# Building a minibinder against a bacterial cofactor biosynthesis protein

A histidine sits on a surface loop of the target, with a ring that can both pack against a partner and form hydrogen bonds. Around it lie serines, lysines and leucines, offering a mix of polar and oily surfaces. The target is a bacterial dinitrogenase iron-molybdenum cofactor biosynthesis domain-containing protein, possibly just one domain of it, and the binder has 94 residues.

Target sequence: MKLAVPTSDGKNISKHVALSKFFYIYEDSKQVDKIENPLVENLKESSAPLHTHEGRGLGAGRIIPSLIAQKGVEVFLAREIGDGMRANMQRMGIKCIETQEKNIEQALSVI

Starting binder: MKLEFEVKFGKDLKVKVVLEGGVATVTVNGKVKKIPKKIVEEWIEEFGVNPEELFYFLVAVIKSEPVAEVLEKLSDEEVIEKLRKEMKEFLAQQ

This is the structural model for those sequences.
Amino acid sequence: MKLAVPTSDGKNISKHVALSKFFYIYEDSKQVDKIENPLVENLKESSAPLHTHEGRGLGAGRIIPSLIAQKGVEVFLAREIGDGMRANMQRMGIKCIETQEKNIEQALSVI
Amino acid sequence: MKLEFEVKFGKDLKVKVVLEGGVATVTVNGKVKKIPKKIVEEWIEEFGVNPEELFYFLVAVIKSEPVAEVLEKLSDEEVIEKLRKEMKEFLAQQ
Repeated sequence: MKLAVPTSDGKNISKHVALSKFFYIYEDSKQVDKIENPLVENLKESSAPLHTHEGRGLGAGRIIPSLIAQKGVEVFLAREIGDGMRANMQRMGIKCIETQEKNIEQALSVI
Repeated sequence: MKLEFEVKFGKDLKVKVVLEGGVATVTVNGKVKKIPKKIVEEWIEEFGVNPEELFYFLVAVIKSEPVAEVLEKLSDEEVIEKLRKEMKEFLAQQ
């Protein structure tokens, strides 16, 4: 079972998926991959303004499910998952699990 | 560790964010707005972010031209409240 977790420090689950630096990929509670979040990379690498119509966010609900699905991820484990992101994860066959645990190891141990 | 970022809106508006030593500064056309360590710590707790995530959050907010335009005229205290409000609105729109 391949599982993805949003994290910026590799130890704790980021509260806000759009702002996490990475997605760590686990199999059998062992990290097997690390993906950089392109939304965060684009914030850092471009000095251009954000041209978001109607003040919408970074498009995380549309972009992140596609990115995760391309890695063969079956489960997305996060602290908060917005409705749009959840719907897109489900369309791609990705199960969403919300956890109250901040620490990745702890979260993996209880699921 | 020092995190810094600068955005330009045409030739007349430039905003820089620095996070260093637990203190944030937002500089708008050379006018420095300080966000003290206690406020940064409060934001970290309120928004559930670590310092690097807070930095990206601030970058996302200051990359908005309507936000950047008003910051120059605001006091440090008004900048603190404006940015907090914008971060809350950003999260509500995720």

All structures here are models, and every gain, loss or tie in binding is computed rather than measured. Each step makes substitutions in the parent, the best binder so far, and they are carried forward only if the variant scores above it.

## Step 1: F5→Y

What does a hydroxyl add to F5, on the binder's first strand? Predicted affinity stays about level. The phenylalanine rests against target K44, S46 and S47. Tyrosine keeps the serine contacts and hydrogen-bonds to the S46 backbone but loses the packing on K44, a trade that may simply cancel out.

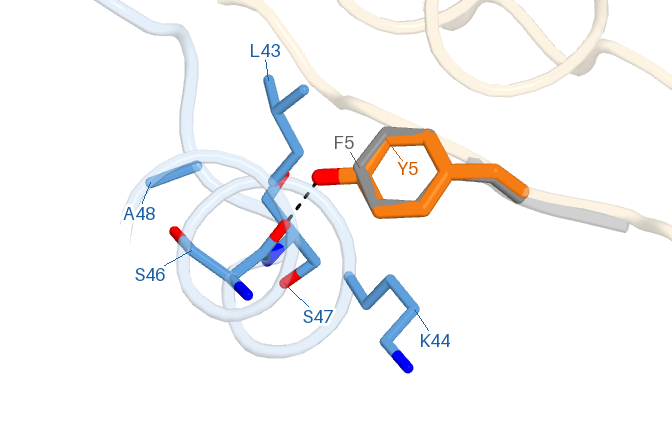
F5→Y near target K44, S46 and S47, with the old side chain gray, the new one orange and target residues blue. Here and below, any dashes link polar atoms that lie close in one sampled model; the text counts only contacts that most of the models share.

## Step 2: L91→I

Does it matter where the side chain branches at position 91, in the binder's fourth helix? The variant scores about the same as the parent. Leucine and isoleucine both lie against target H16, so either shape seems acceptable. Binder F57, F90 and Q94 pick up packing on target H16, L19 and A18 respectively, without a net benefit.

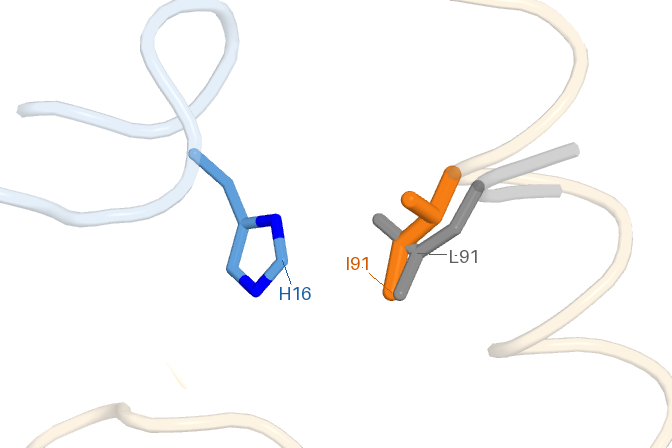
L91→I beside target H16.

## Step 3: K8→E/K82→L

How does the binder respond to replacing lysines in its first strand and fourth helix? Predicted binding hardly changes. K8 only grazes target S47 and P49, while E8 forms a backbone-to-backbone hydrogen bond with S47. Meanwhile, binder F5 loses its packing on S47 and V7 on P49. Position 82 has no lasting target contact in either form.

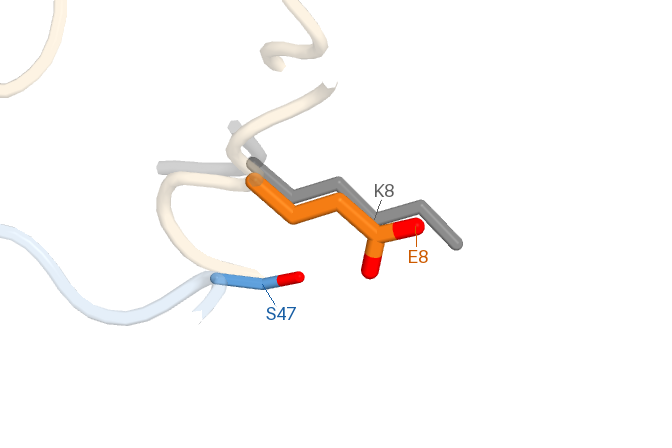
K8→E beside target S47.

## Step 4: E52→P

What happens when proline replaces E52 in the binder's second helix? This is predicted to weaken binding. The glutamate lies along target K21 and forms a salt bridge with it, whereas proline makes no stable contact. Losing the charge pair is the likely cost, though proline's rigid backbone could also matter.

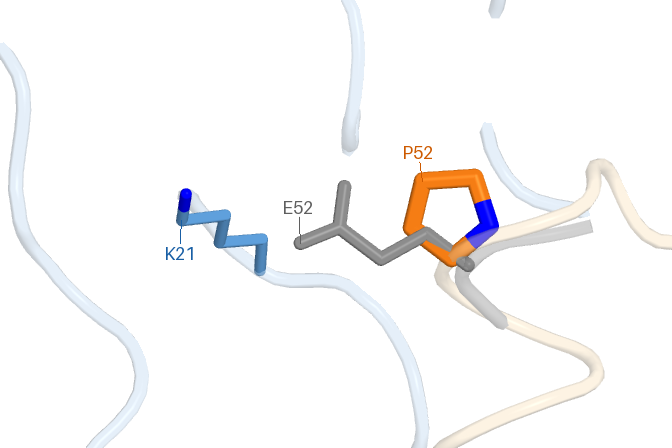
E52→P beside target K21.

## Step 5: F5→W/K63→G

What about a larger ring on the first strand together with glycine in the second helix? Predicted affinity falls sharply. Binder K63 hydrogen-bonds to the backbone of target L43, S46 and A48, and packs against L50. Glycine retains only the main-chain hydrogen bond that position 63 makes to L50. Tryptophan merely brushes the patch where F5 rested, and binder V7 loses target P49. Either substitution could be responsible.

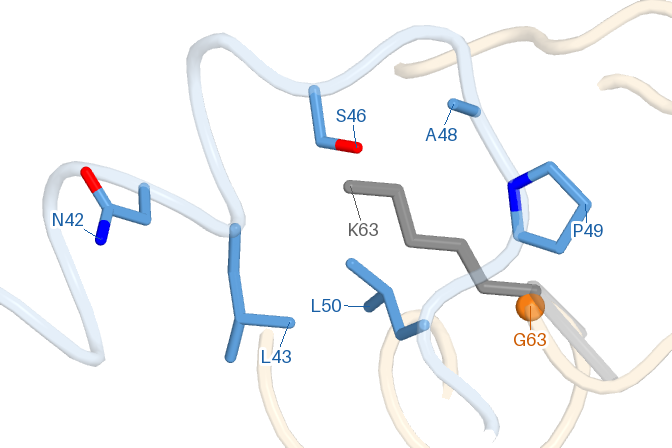
K63→G near target L43, S46, A48 and L50.

## Step 6: F47→I/Q94→Y

How does the design fare with isoleucine in its first helix and tyrosine at its C-terminus? It scores far below the parent. Position 47 keeps its backbone hydrogen bond to target H16, and Y94 packs on target A60, which the glutamine only skimmed. These contacts do not explain the drop.

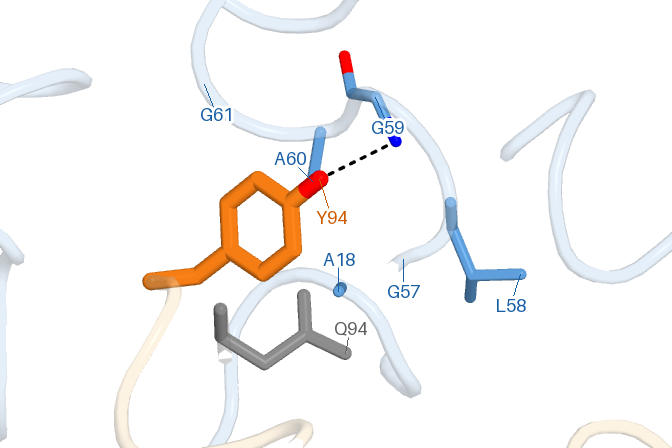
Q94→Y near target A18, G57, L58 and A60.

## Step 7: E53→Y

Can tyrosine stand in for E53 in the binder's second helix? The substitution is predicted to weaken binding greatly. The glutamate nestles against target S8 and hydrogen-bonds to S8 and S14, whose hydroxyls are natural partners for a carboxylate. With tyrosine, the model finds no reliable binding arrangement, suggesting that a bulky, neutral ring does not suit this polar spot.

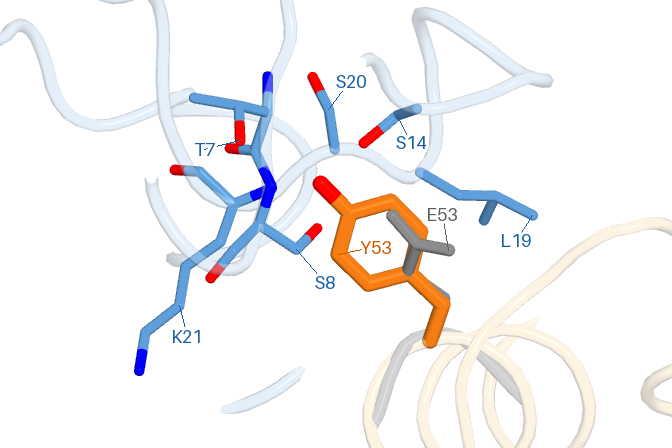
E53→Y laid onto the parent's pose, near target S8, S14, L19 and K21.

## Step 8: G48→A/K63→L

What follows from alanine in a binder loop and leucine at position 63? Predicted affinity drops steeply, and the binder can no longer be placed with confidence. In the parent, G48 makes only glancing contact with target K15. Leucine lacks the amino group with which K63 can donate hydrogen bonds to the target backbone, but alanine may also restrict the loop, so the cause remains open.

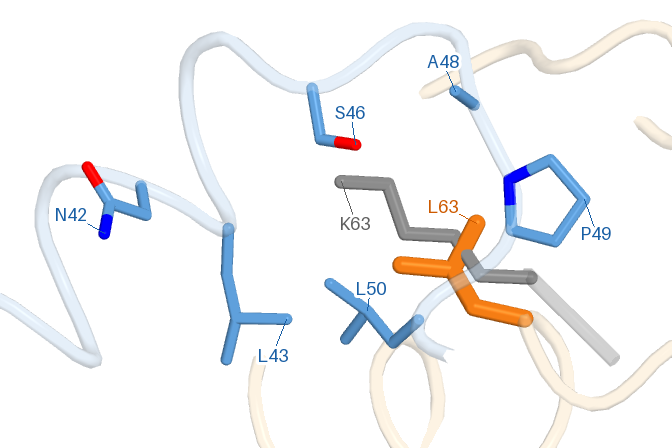
K63→L near target L43, S46, A48 and L50.

## Step 9: E53→I

How does a branched hydrocarbon do at position 53? The variant scores far below the parent. Isoleucine cannot reproduce the hydrogen bonds to target S8 and S14, and instead leans on K21 as the whole binder shifts. Binder E52 trades its salt bridge with target K21 for one with K44, and F47 loses its bond to H16. Despite some new packing, the shift suggests that E53 helps hold the binder in register.

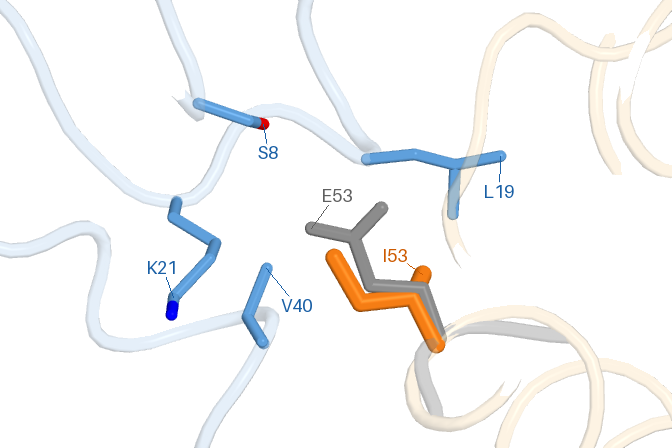
E53→I with the old binder laid onto the new pose, near target S8, L19, K21 and V40.

## Step 10: F57→Y/L91→N

What do polar groups bring to positions 57 and 91, in the second and fourth helices? Predicted affinity falls. F57 originally rests on target L19, and L91 on H16. Both replacements keep those contacts and hydrogen-bond to H16, and neighboring binder residues gain packing on target A18 and L19. The contacts give no clear reason for the loss, though burying polar groups can cost more than their hydrogen bonds repay.

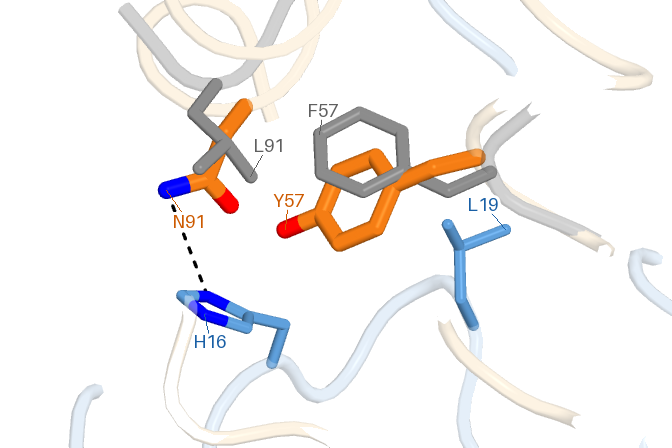
F57→Y/L91→N beside target H16 and L19.

## Step 11: F57→L/K63→A

What if positions 57 and 63 both get smaller side chains? The pair is predicted to weaken binding. L57 still rests on target L19, now joined by binder E53. A63, however, loses the lysine's hydrogen bonds and its packing on target L50, and only grazes P49. That makes position 63 the likelier cause, although it is never changed alone.

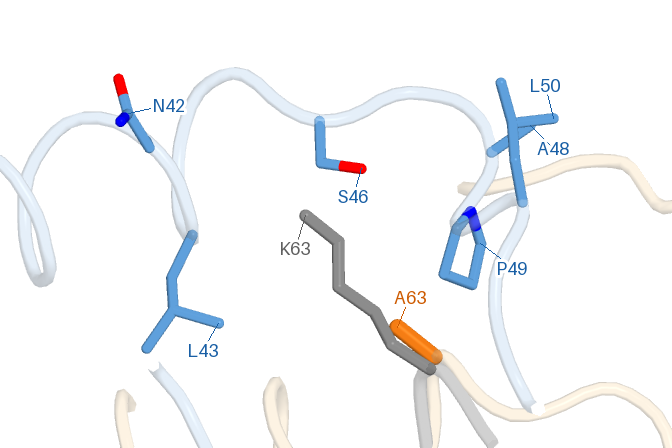
K63→A near target L43, S46, P49 and L50.

## Step 12: F9→Y/Y56→K

How do tyrosine on the first strand and lysine in the second helix work together? Predicted affinity falls a long way, with no dependable pose. In the parent, F9 lies on target P49 and Y56 against V40 and K44. Lysine at 56 would replace a broad ring with a positive charge near K44, a plausible mismatch, but the hydroxyl at 9 may contribute too.

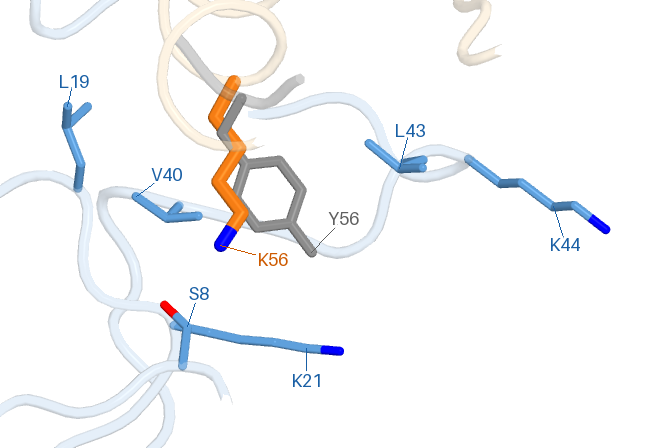
Y56→K near target V40, L43 and K44.

## Step 13: Q93→E

What does a negative charge do near the end of the fourth helix? Predicted binding is essentially unchanged. Q93 lightly touches target E54, R56 and G57, and glutamate forms a salt bridge with R56. Water may compete for this pairing, or nearby E54 may offset it. The starting design remains the parent.

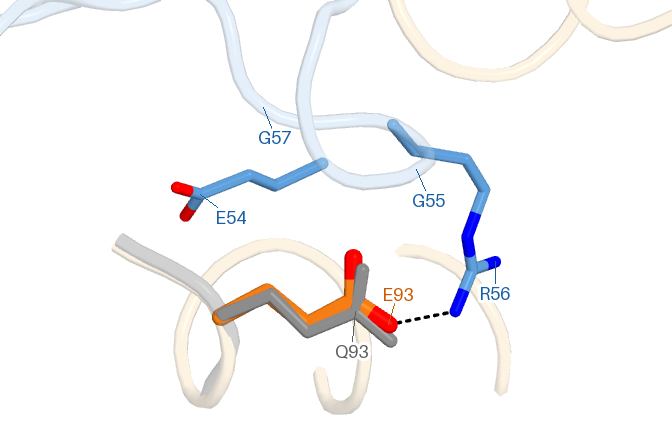
Q93→E near target E54, R56 and G57.

## Step 14: V26→I/F57→S

What comes of enlarging V26 on the third strand while shrinking F57 to serine? Predicted affinity rises, and this variant becomes the parent. Position 26 has no sustained target contact either way. S57 hardly reaches target L19, but binder F90 and L91 now pack on it, and Q94 settles against A18. Removing the ring may let the fourth helix fit more closely, or I26 may help within the fold; the two effects are not separated.

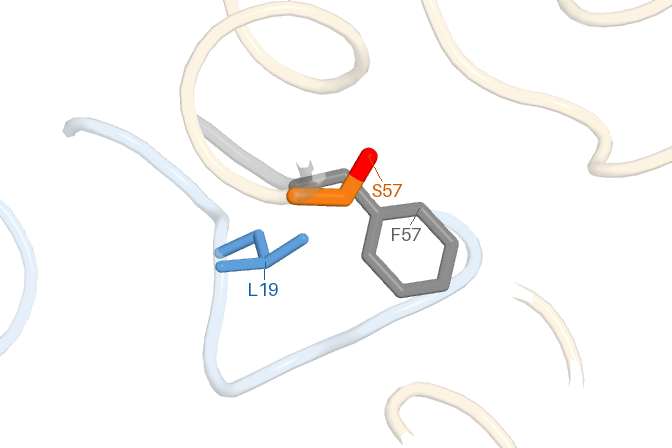
F57→S beside target L19.

## Step 15: E6→G/F90→V

How does the new parent take glycine on its first strand and valine in its fourth helix? The variant scores below it. F90 spans target L19, R56 and L58, while valine reaches only R56. Binder E89 also loses a salt bridge to R56, and Q94 a hydrogen bond to the L58 backbone. The lost ring is a plausible cause, though glycine could loosen the strand even where E6 had no lasting target contact.

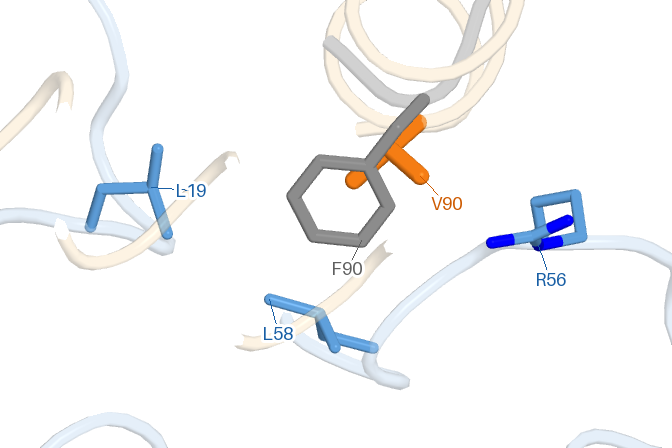
F90→V near target L19, R56 and L58.

## Step 16: G48→D

What does aspartate do in the loop after the binder's first helix? It is predicted to strengthen binding, and it is carried forward. Glycine only brushes target K15 and H16. Aspartate packs against K15 and forms salt bridges with target R79 and K102. As the sole substitution it earns the credit, probably by putting a negative charge within reach of a positive cluster.

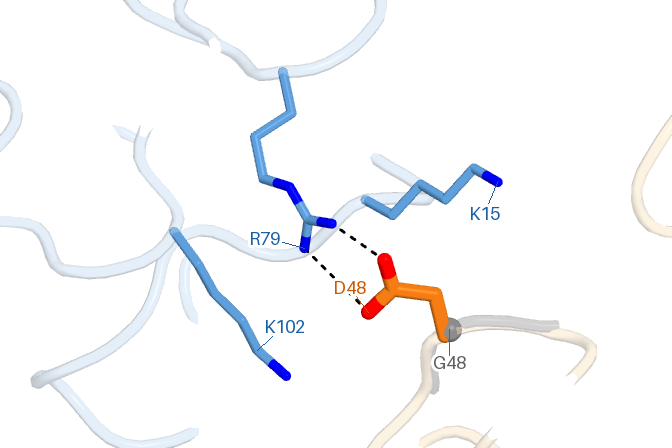
G48→D near target K15, R79 and K102.

## Step 17: V17→I/R84→K

Do conservative swaps in the second strand and fourth helix make a difference? The variant scores level with the parent, which stays in place. Neither position holds a target contact before or after, and each keeps its chemical character.

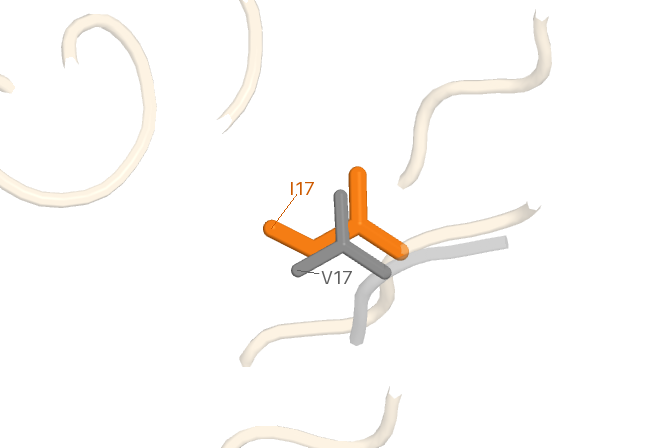
V17→I, with no target residue close enough to be drawn.

## Step 18: E53→D

Can position 53 keep its charge on a shorter side chain? Predicted affinity falls sharply. Aspartate still hydrogen-bonds to target S8, but loses the bond to S14 and the packing on S8. Together with the tyrosine and isoleucine variants, this suggests that the site needs both glutamate's carboxylate and its reach.

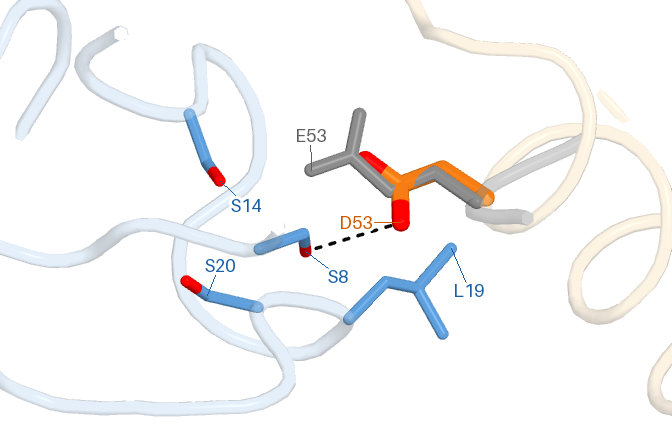
E53→D near target S8 and S14.

## What this target wants from a binder

The best design comes from step 16 and carries V26→I/G48→D/F57→S. It scores far above the starting binder, and its interface is modelled with confidence.

Final binder: MKLEFEVKFGKDLKVKVVLEGGVATITVNGKVKKIPKKIVEEWIEEFDVNPEELFYSLVAVIKSEPVAEVLEKLSDEEVIEKLRKEMKEFLAQQ

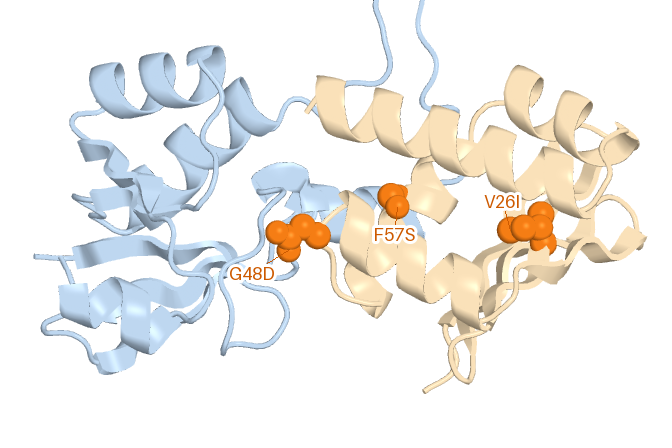
The final complex, with the target pale blue, the binder pale orange and side chains that differ from the start as orange spheres.

The predictions favor precisely placed acidic side chains on the binder: glutamate at 53 for target S8 and S14, glutamate at 52 for K21, and aspartate at 48 for R79 and K102. Lysine at 63 appears to suit the target backbone at L43 and S46, although that evidence comes from paired substitutions.

Around these polar contacts, the models favor aromatic and hydrophobic packing. Binder F5 meets target K44, Y56 covers V40 and K44, V59 and A60 meet L43, and F90 covers L19 and L58. Target H16 takes packing from binder L91, where isoleucine also serves, and a backbone hydrogen bond from F47. Position 57 can be small, at least alongside I26.

The predictions argue against shortening E53 or making it aromatic or hydrophobic, and against proline at 52. Less conclusively, they discourage replacing F47, Y56, K63 or F90. An extra hydrogen bond or salt bridge is no guarantee of predicted gain, as positions 5 and 93 show, so each must be weighed against what it displaces and what surrounds it.